Swapping residues in a minibinder against a Streptomyces ester cyclase

The starting design is a helical minibinder of 91 residues, and the model cannot say with confidence where it sits on its target, a Streptomyces ester cyclase. Every structure and binding verdict here is a prediction from a modelled interface, with nothing measured.

Target: MTSTHPNALKLRELYADLSRIGEFVHDDVVLHPATRAVDPAVGDQVGREAVVEWERELLGATGDTLVMNVQDITANDQFGTVLGTLEGRFGDVPFAQAFCGVWRFENGKVTEHWENIYTPDLLASLVQVAPSRA

Starting binder: SSERREEILEVIKELLEQILDEESAEEVMDIIEKFAKDEDLSGEEIHEALSKIANMLADAIENSSDSDSEVSEEIINQILFLLFILFLRFQ

Computed backbone of the complex, before any changes:
């Protein structure tokens, strides 16, 4: 279900073709990669050009098989959220993962984006280093 | 950081050992570690690496007597997604 807010409609268009991300962002946009959950030293992508390149690299890494299956978009003037499942293939092997994209807007353009994957048990084990229960 | 990278690789190795014998798991890990050292991989190079690894995993499972393919496919999916995230970090 997608709200009729203009920012929600923009996100629907964006998730239909991630290569168009440069049309939706401010010059000063910052993208926080999903991989920051795995390694906090992974750098942010700063500026429209870097963000466009980041999304292009993501699409290329999946051999152009990546599909963002959007389940819900909610937005207002300041924020938007997108929930769904990303899917693709490596060779003949399919993959799928839940995702959550968080977007900050100013004047109808994206200023900040957080990529998230929704596998909290797996992410917790990767971030926590060592199992420890006292 | 290199400590976090090693932790991710160890998790991947543990997942591989759930679906592969030791020799096959080590062969896959050798490939993963070789690509993980390269900091300038393009998206196309990442795709080639992940596709090669995916095919090796599919071949190894096909040769096993494991009839519960849904469990193996879930583990393979987790491995490939972790590798996808890991390789994108090195750009």
């Amino acid at each position: 279900m997608t709200s009729t807010h203009p920012n929600a409609l923009k996100l629907r268009e964006l998730y239909a073709d991630l290569s168009r991300i440069g049309e939706f962002v401010h010059d000063d946009v910052v993208l926080h990669p999903a991989t920051r959950a795995v390694d906090p030293a992974v750098g942010d992508q700063v500026g429209r050009e870097a963000v466009v390149e980041w999304e292009r690299e993501l699409l290329g890494a999946t051999g152009d098989t990546l599909v963002m299956n959007v389940q819900d978009i909610t937005a207002n003037d300041q924020f938007g959220t997108v929930l769904g499942t990303l899917e693709g293939r490596f060779g003949d092997v399919p993959f799928a993962q839940a995702f959550c994209g968080v977007w900050r807007f100013e004047n109808g353009k994206v200023t900040e984006h957080w990529e998230n994957i929704y596998t909290p048990d797996l992410l917790a084990s990767l971030v926590q280093v060592a199992p420890s229960r006292a | 950081s290199s400590e976090r990278r090693e932790e991710i690789l160890e998790v991947i190795k543990e997942l591989l050992e759930q679906i592969l014998d030791e020799e096959s798991a080590e062969e896959v890990m050798d490939i993963i570690e070789k690509f993980a050292k390269d900091e300038d991989l393009s998206g196309e190079e990442i795709h080639e690496a992940l596709s090669k690894i995916a095919n090796m995993l599919a071949d190894a499972i096909e040769n096993s007597s494991d009839s519960d393919s849904e469990v193996s496919e879930e583990i393979i999916n987790q491995i490939l997604f972790l590798l996808f995230i890991l390789f994108l970090r090195f750009q």

Each step makes one or more swaps in the template, meaning the best design so far, and is compared with it. Swaps are always on the binder, and residues on the other side are marked as the target's.

Step 1 tries H47T in helix 3, and the variant should bind less tightly than the template. Neither the histidine nor the smaller threonine gives a reliable placement, so there are no contacts to explain the drop.

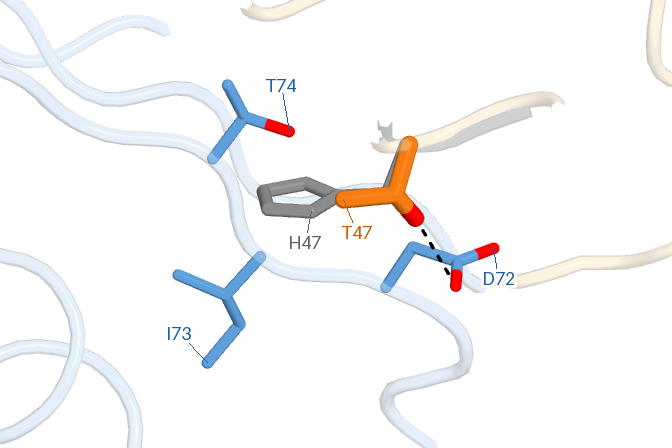
H47T, with the old binder laid onto the new pose near target D72, I73 and T74; the old side chain is gray, the new one orange and the target blue. Only one of the repeated predictions is pictured each time, with dashes for its possible hydrogen bonds; the text follows the consensus of the predictions, so the two can differ.

In step 2, H47N with I85K is predicted to reduce affinity. The first keeps a polar group in helix 3, and the second puts a charge at a hydrophobic position in helix 4. The pose remains uncertain, and the starting design stays the template.

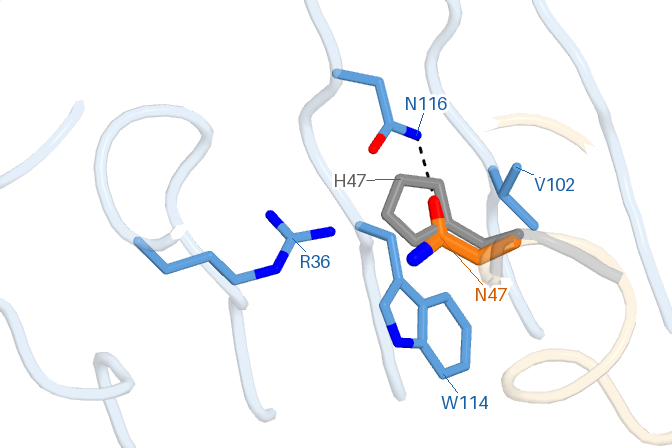
H47N, with the old binder laid onto the new pose near target R36, V102, W114 and N116.

Step 3 is G43S, in helix 3, and predicted affinity rises sharply. The binder now has a defined pose, with the serine against E57 and G60 on a target helix. Serine adds a small contact surface and is less flexible than glycine, either of which might help settle this region. It becomes the template.

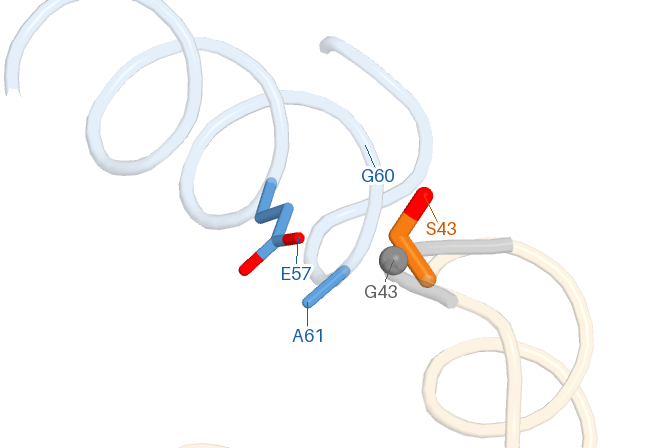
G43S with target E57, G60 and A61.

Swapping in N55E and F81M at step 4 is expected to make a stronger binder. Position 55, in helix 3, only grazes the target's G91 to V93 before and after. In helix 4, the phenylalanine lay against target Q97 and I117, while the methionine meets F95 and Q97, perhaps because a flexible chain fits the aromatic ring better. Helix 1 also picks up contacts with target V38, S125 and A130. Both swaps carry forward, their contributions unseparated.

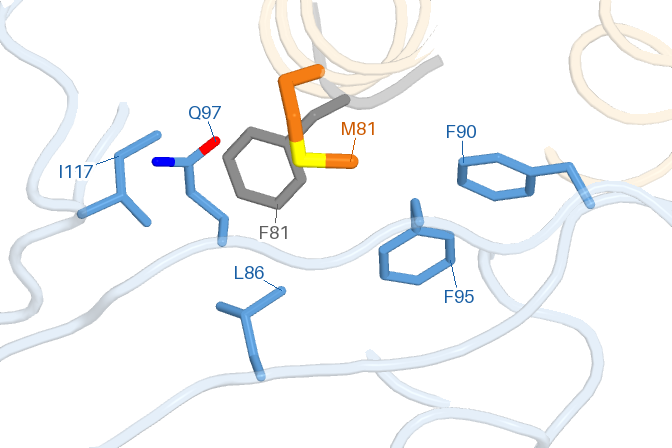
F81M with target L86, F90, F95, Q97 and I117.

Step 5 combines E7R, E10G and H47Y, and the affinity prediction goes up. In helix 1, the arginine adds target V129 to the existing A130 contact, and the glycine gives up only a faint touch. H47 hydrogen bonded to the backbone of target A61 and G63. The tyrosine still rests on A61, T62 and G63, but also reaches target F90 and bonds to the backbone of G91 instead. Spanning the target's helix and strand this way looks useful, though the credit is shared. All three join the template.

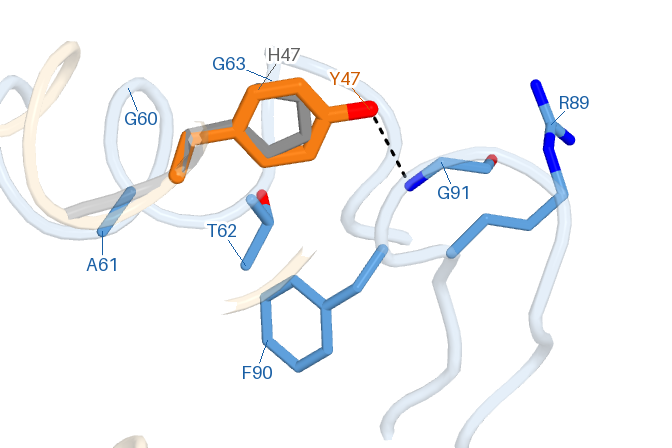
H47Y with target G60 to G63 and R89 to G91.

The N77S variant of step 6 should bind less tightly. The asparagine, in helix 4, lies against target F95 and hydrogen bonds to the backbone of A96, whereas serine only brushes them. An exposed strand backbone offers polar partners, and serine is probably too short to reach. N77 stays.

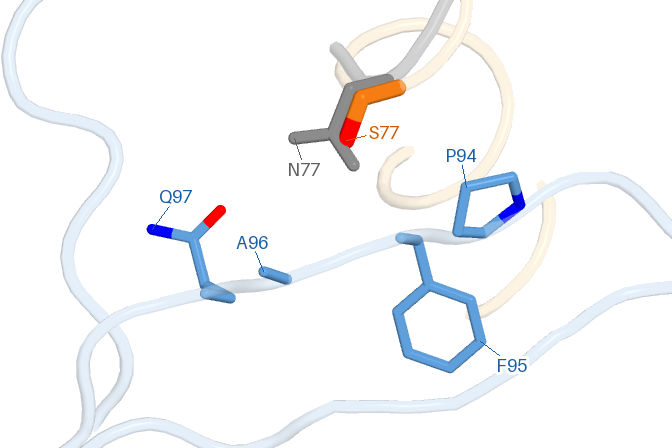
N77S with target P94, F95, A96 and Q97.

At step 7, E55D with I76V is predicted to leave affinity about the same. Both shorten a side chain without changing its character, and both positions only skim target V93 either way, so there is presumably little to lose. The template is unchanged.

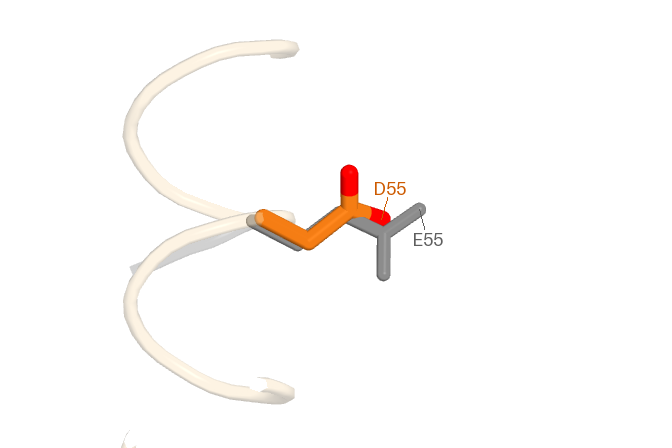
E55D, with no target residue close enough to be drawn.

Step 8 tries F84I in helix 4, and predicted affinity falls. The phenylalanine touches target L58, A61, T62 and F90, and the isoleucine keeps only F90. Lost packing may contribute, as may shape, since isoleucine branches right beside the backbone and has few comfortable orientations in a helix. The swap is dropped.

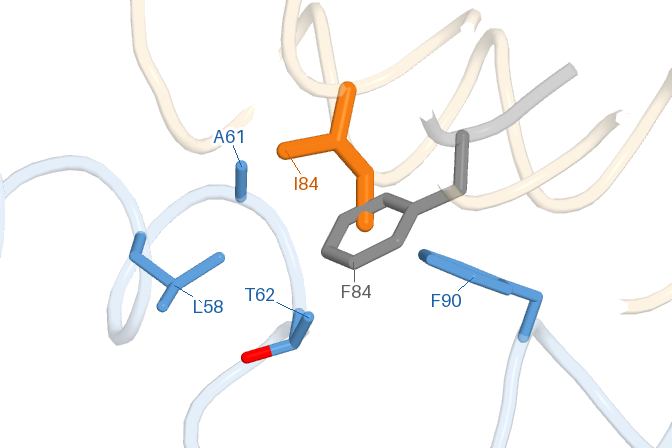
F84I with target L58, A61, T62 and F90.

Swapping in R7K and R89H at step 9 is expected to give a weaker binder. Lysine keeps target V129 but loses A130. Near the end of helix 4, the arginine lay against target D39 and V42, while histidine keeps V42 and hydrogen bonds to T35. Removing a positive charge beside the acidic D39 may cost more than the new bond returns. Neither swap is kept.

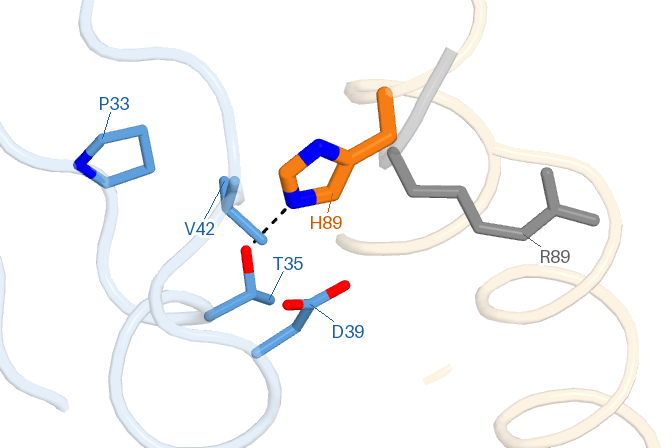
R89H with target P33, T35, D39 and V42.

Step 10 pairs R7M with L50A, and the affinity prediction drops steeply. Binder R7 had rested on target V129 and A130, and L50, in helix 3, on target F90. With one charge gone and one hydrophobic side chain cut back, the model no longer finds a dependable pose, and the template stands.

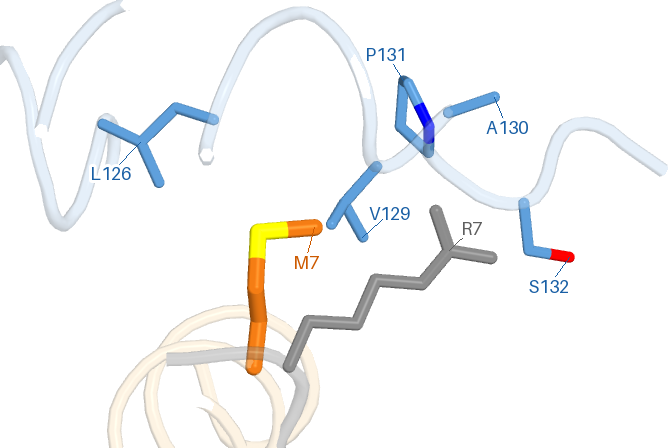
R7M, with the variant laid onto the earlier design's pose near target L126, V129, A130, P131 and S132.

Step 11's variant, E3N with E55K, should bind far less tightly. Binder E3, in helix 1, had hydrogen bonded to the backbone of target S132, and E55 only grazed V93. The placement becomes uncertain again. These light contacts do not explain so large a loss, although the pair does remove two negative charges and add a positive one. Both are discarded.

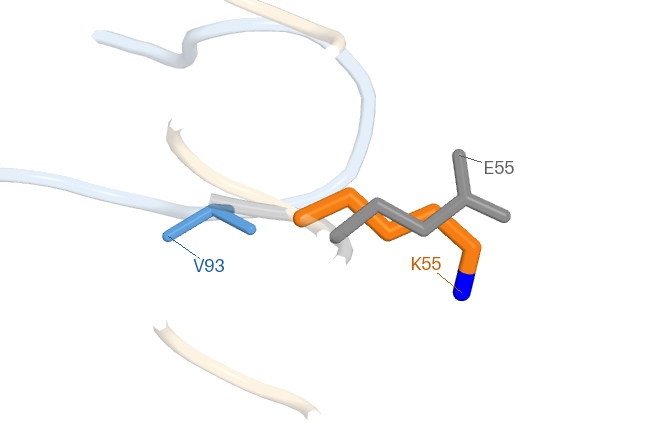
E55K with target V93.

In step 12, S1G, R89W and Q91F together are predicted to reduce affinity greatly. Position 1 hardly touches target D39 either way. Tryptophan trades the arginine's D39 contact for T35, the terminal phenylalanine newly meets target E57, and binder F84 loses target A61. Bulky rings may be a poor match for this partly acidic surface, and none of the swaps is kept.

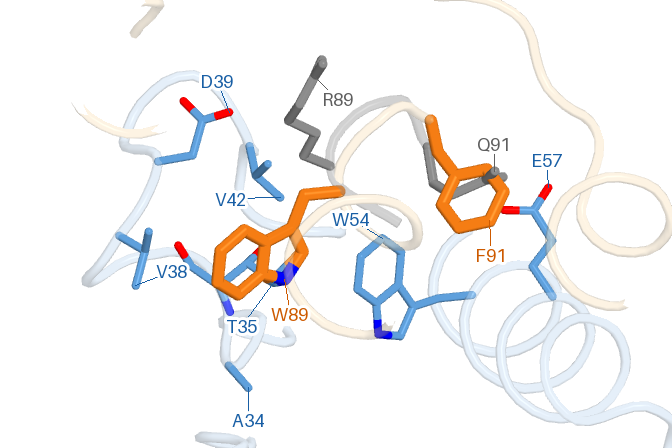
R89W and Q91F with target T35, V38, D39, V42, W54 and E57.

Step 13 puts I76R and L80W into helix 4, and predicted affinity falls a long way. Binder I76 only brushed target V93, but L80 sat against target F90. The variant has no reliable pose, so crowding by tryptophan or a charge beside a hydrophobic patch are only possible explanations. The template holds.

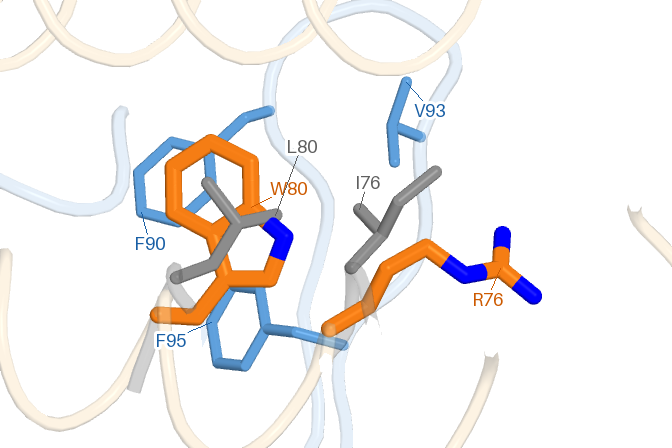
L80W and I76R with target F90, V93 and F95.

Swapping in L50A and E55D at step 14 is expected to leave a much weaker binder. Alanine still touches target F90 and the aspartate stays peripheral, but the pose shifts, and binder S43 loses target E57 and A61. Since E55D was tolerated in step 7 and L50A also appeared in step 10, the missing leucine bulk is the likelier cause. L50 stays.

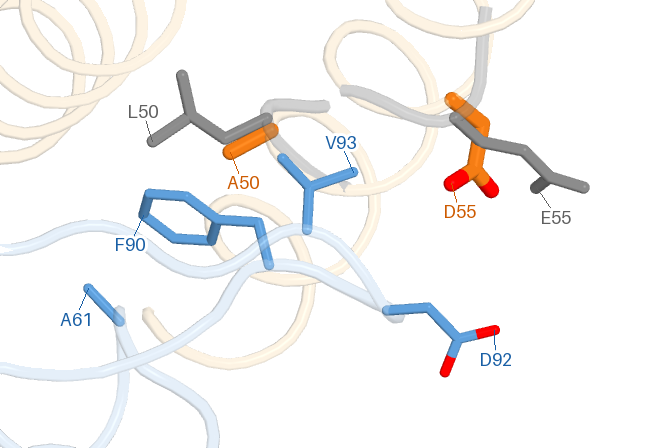
E55D and L50A with target A61, F90, D92 and V93.

Step 15 combines M56L and F84L, and the affinity prediction goes up. Position 56, in helix 3, has no lasting target contact with either residue. L84 keeps only target F90, just as isoleucine did, so the lost ring contacts alone cannot explain step 8. This time binder L88 gains target A61, while binder S43 and R89 gain hydrogen bonds to the backbone of target E57 and W54, respectively. Leucine may let its neighbors seat better, or M56L may help indirectly. Both enter the template.

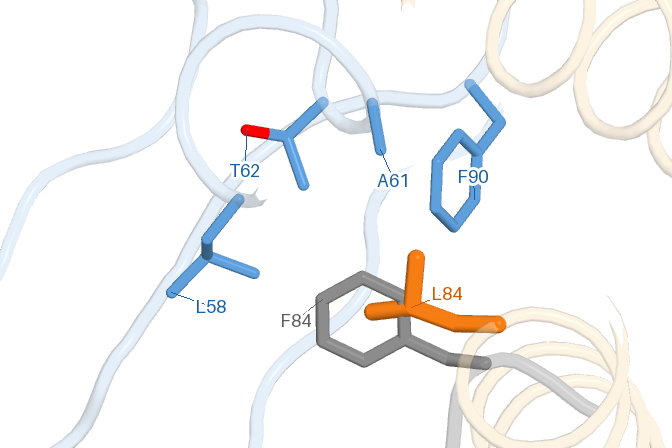
F84L with target L58, A61, T62 and F90.

The step 16 variant, E44K with R89F, should bind less tightly. In helix 3, the lysine loses a faint touch on target G60. Binder R89 by now rests on target T35 and W54, bonds to the W54 backbone and forms a salt bridge with E57. Phenylalanine can make neither polar interaction and only meets V42, a plausible reason for the decline. Both swaps are dropped.

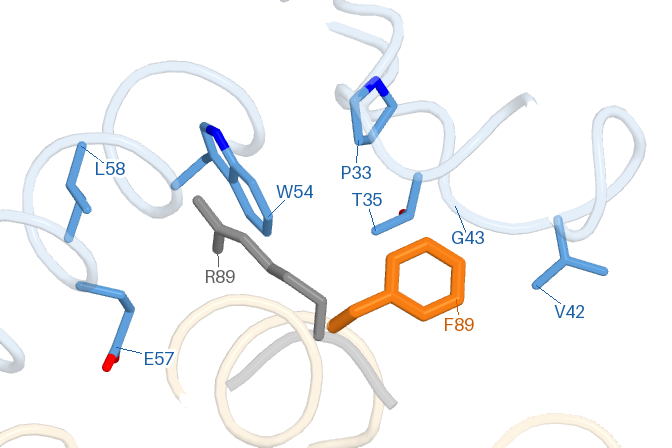
R89F with target T35, V42, W54, E57 and L58.

At step 17, M81L with L82W in helix 4 is predicted to reduce affinity sharply. L81 keeps target F95 and adds Q97. Binder L82 had nestled against L122 and L126 on a target helix, but the tryptophan meets V38 and P120 instead. The pose shifts and binder I8 also loses target L126, suggesting the ring is too large for this spot. The template is unchanged.

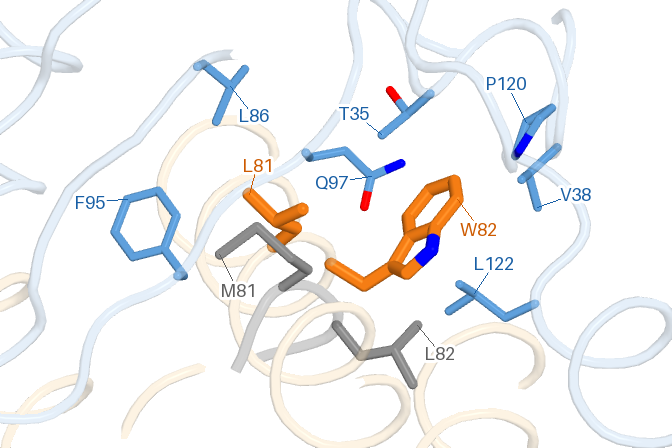
M81L and L82W with target V38, F95, Q97, P120 and L122.

Step 18 makes V11I, L82Y and L88F, and predicted affinity is far lower. In helix 1, position 11 moves from target L126 to S125. Y82 bonds to the backbone of target L122 but also leaves L126. In helix 4, F88 trades target A61 for W54, and its neighbor R89 loses its hydrogen bond and salt bridge. The larger side chains seem to disturb an already close fit, and none is kept.

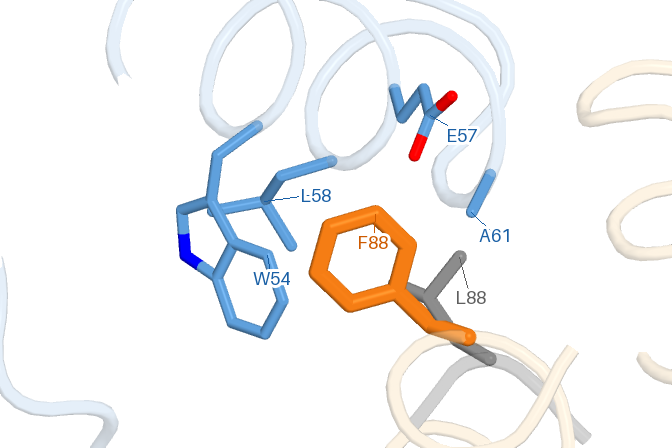
L88F with target W54, E57, L58 and A61.

Swapping in R7Y and R89Y at step 19 is expected to give a much weaker binder. Binder R7 had hydrogen bonded to the backbone of target S125 and Q128, and tyrosine there makes no lasting contact. Y89 still lies on target T35 and W54, but without the hydrogen bond or the E57 salt bridge. Rings apparently cannot replace the long, charged hydrogen bond donors, so both arginines stay.

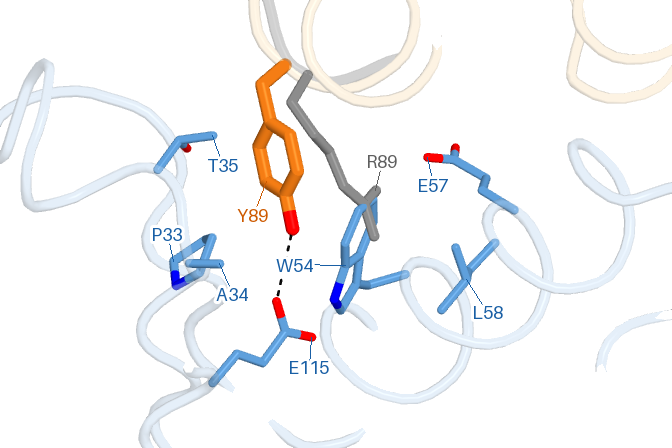
R89Y with target T35, W54, E57 and L58.

The best design overall is the step 15 template, carrying E7R, E10G, G43S, H47Y, N55E, M56L, F81M and F84L. It has a confidently modelled interface and is predicted to bind far better than the starting design.

Final binder: SSERRERILGVIKELLEQILDEESAEEVMDIIEKFAKDEDLSSEEIYEALSKIAELLADAIENSSDSDSEVSEEIINQILMLLLILFLRFQ

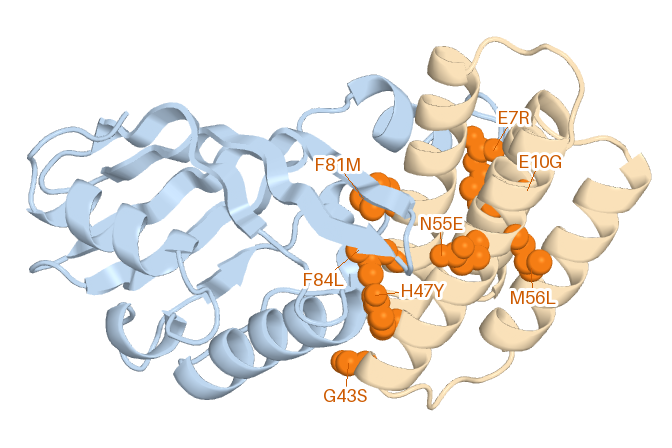
The whole final complex, with the target pale blue, the binder pale orange and side chains that differ from the start as orange spheres.

For this target, the predictions favor medium-sized hydrophobic side chains at the center of the interface. Binder L50, L80 and L84 gather around target F90, M81 meets F95, L88 lies on L58 and A61, and I8, V11 and L82 cover L126. Binder Y47 links the target's helix to its strand, and the binder's own F90 rests on target T35, V38 and V42.

Around that center, they favor polar groups that reach the target's backbone: serine at 43 for E57, asparagine at 77 for A96, and arginine at 7 for S125 and Q128. Binder R89 bonds to W54 and pairs with E57, while R4 pairs with D39. Positions 55 and 76 tolerate conservative shortening.

The predictions argue against glycine at 43, alanine at 50, serine at 77, isoleucine at 84, large rings at 80, 82 or 88, and replacing the arginines at 7 and 89. Only the conclusions for 43, 77 and isoleucine at 84 rest on single swaps, so the others are less certain.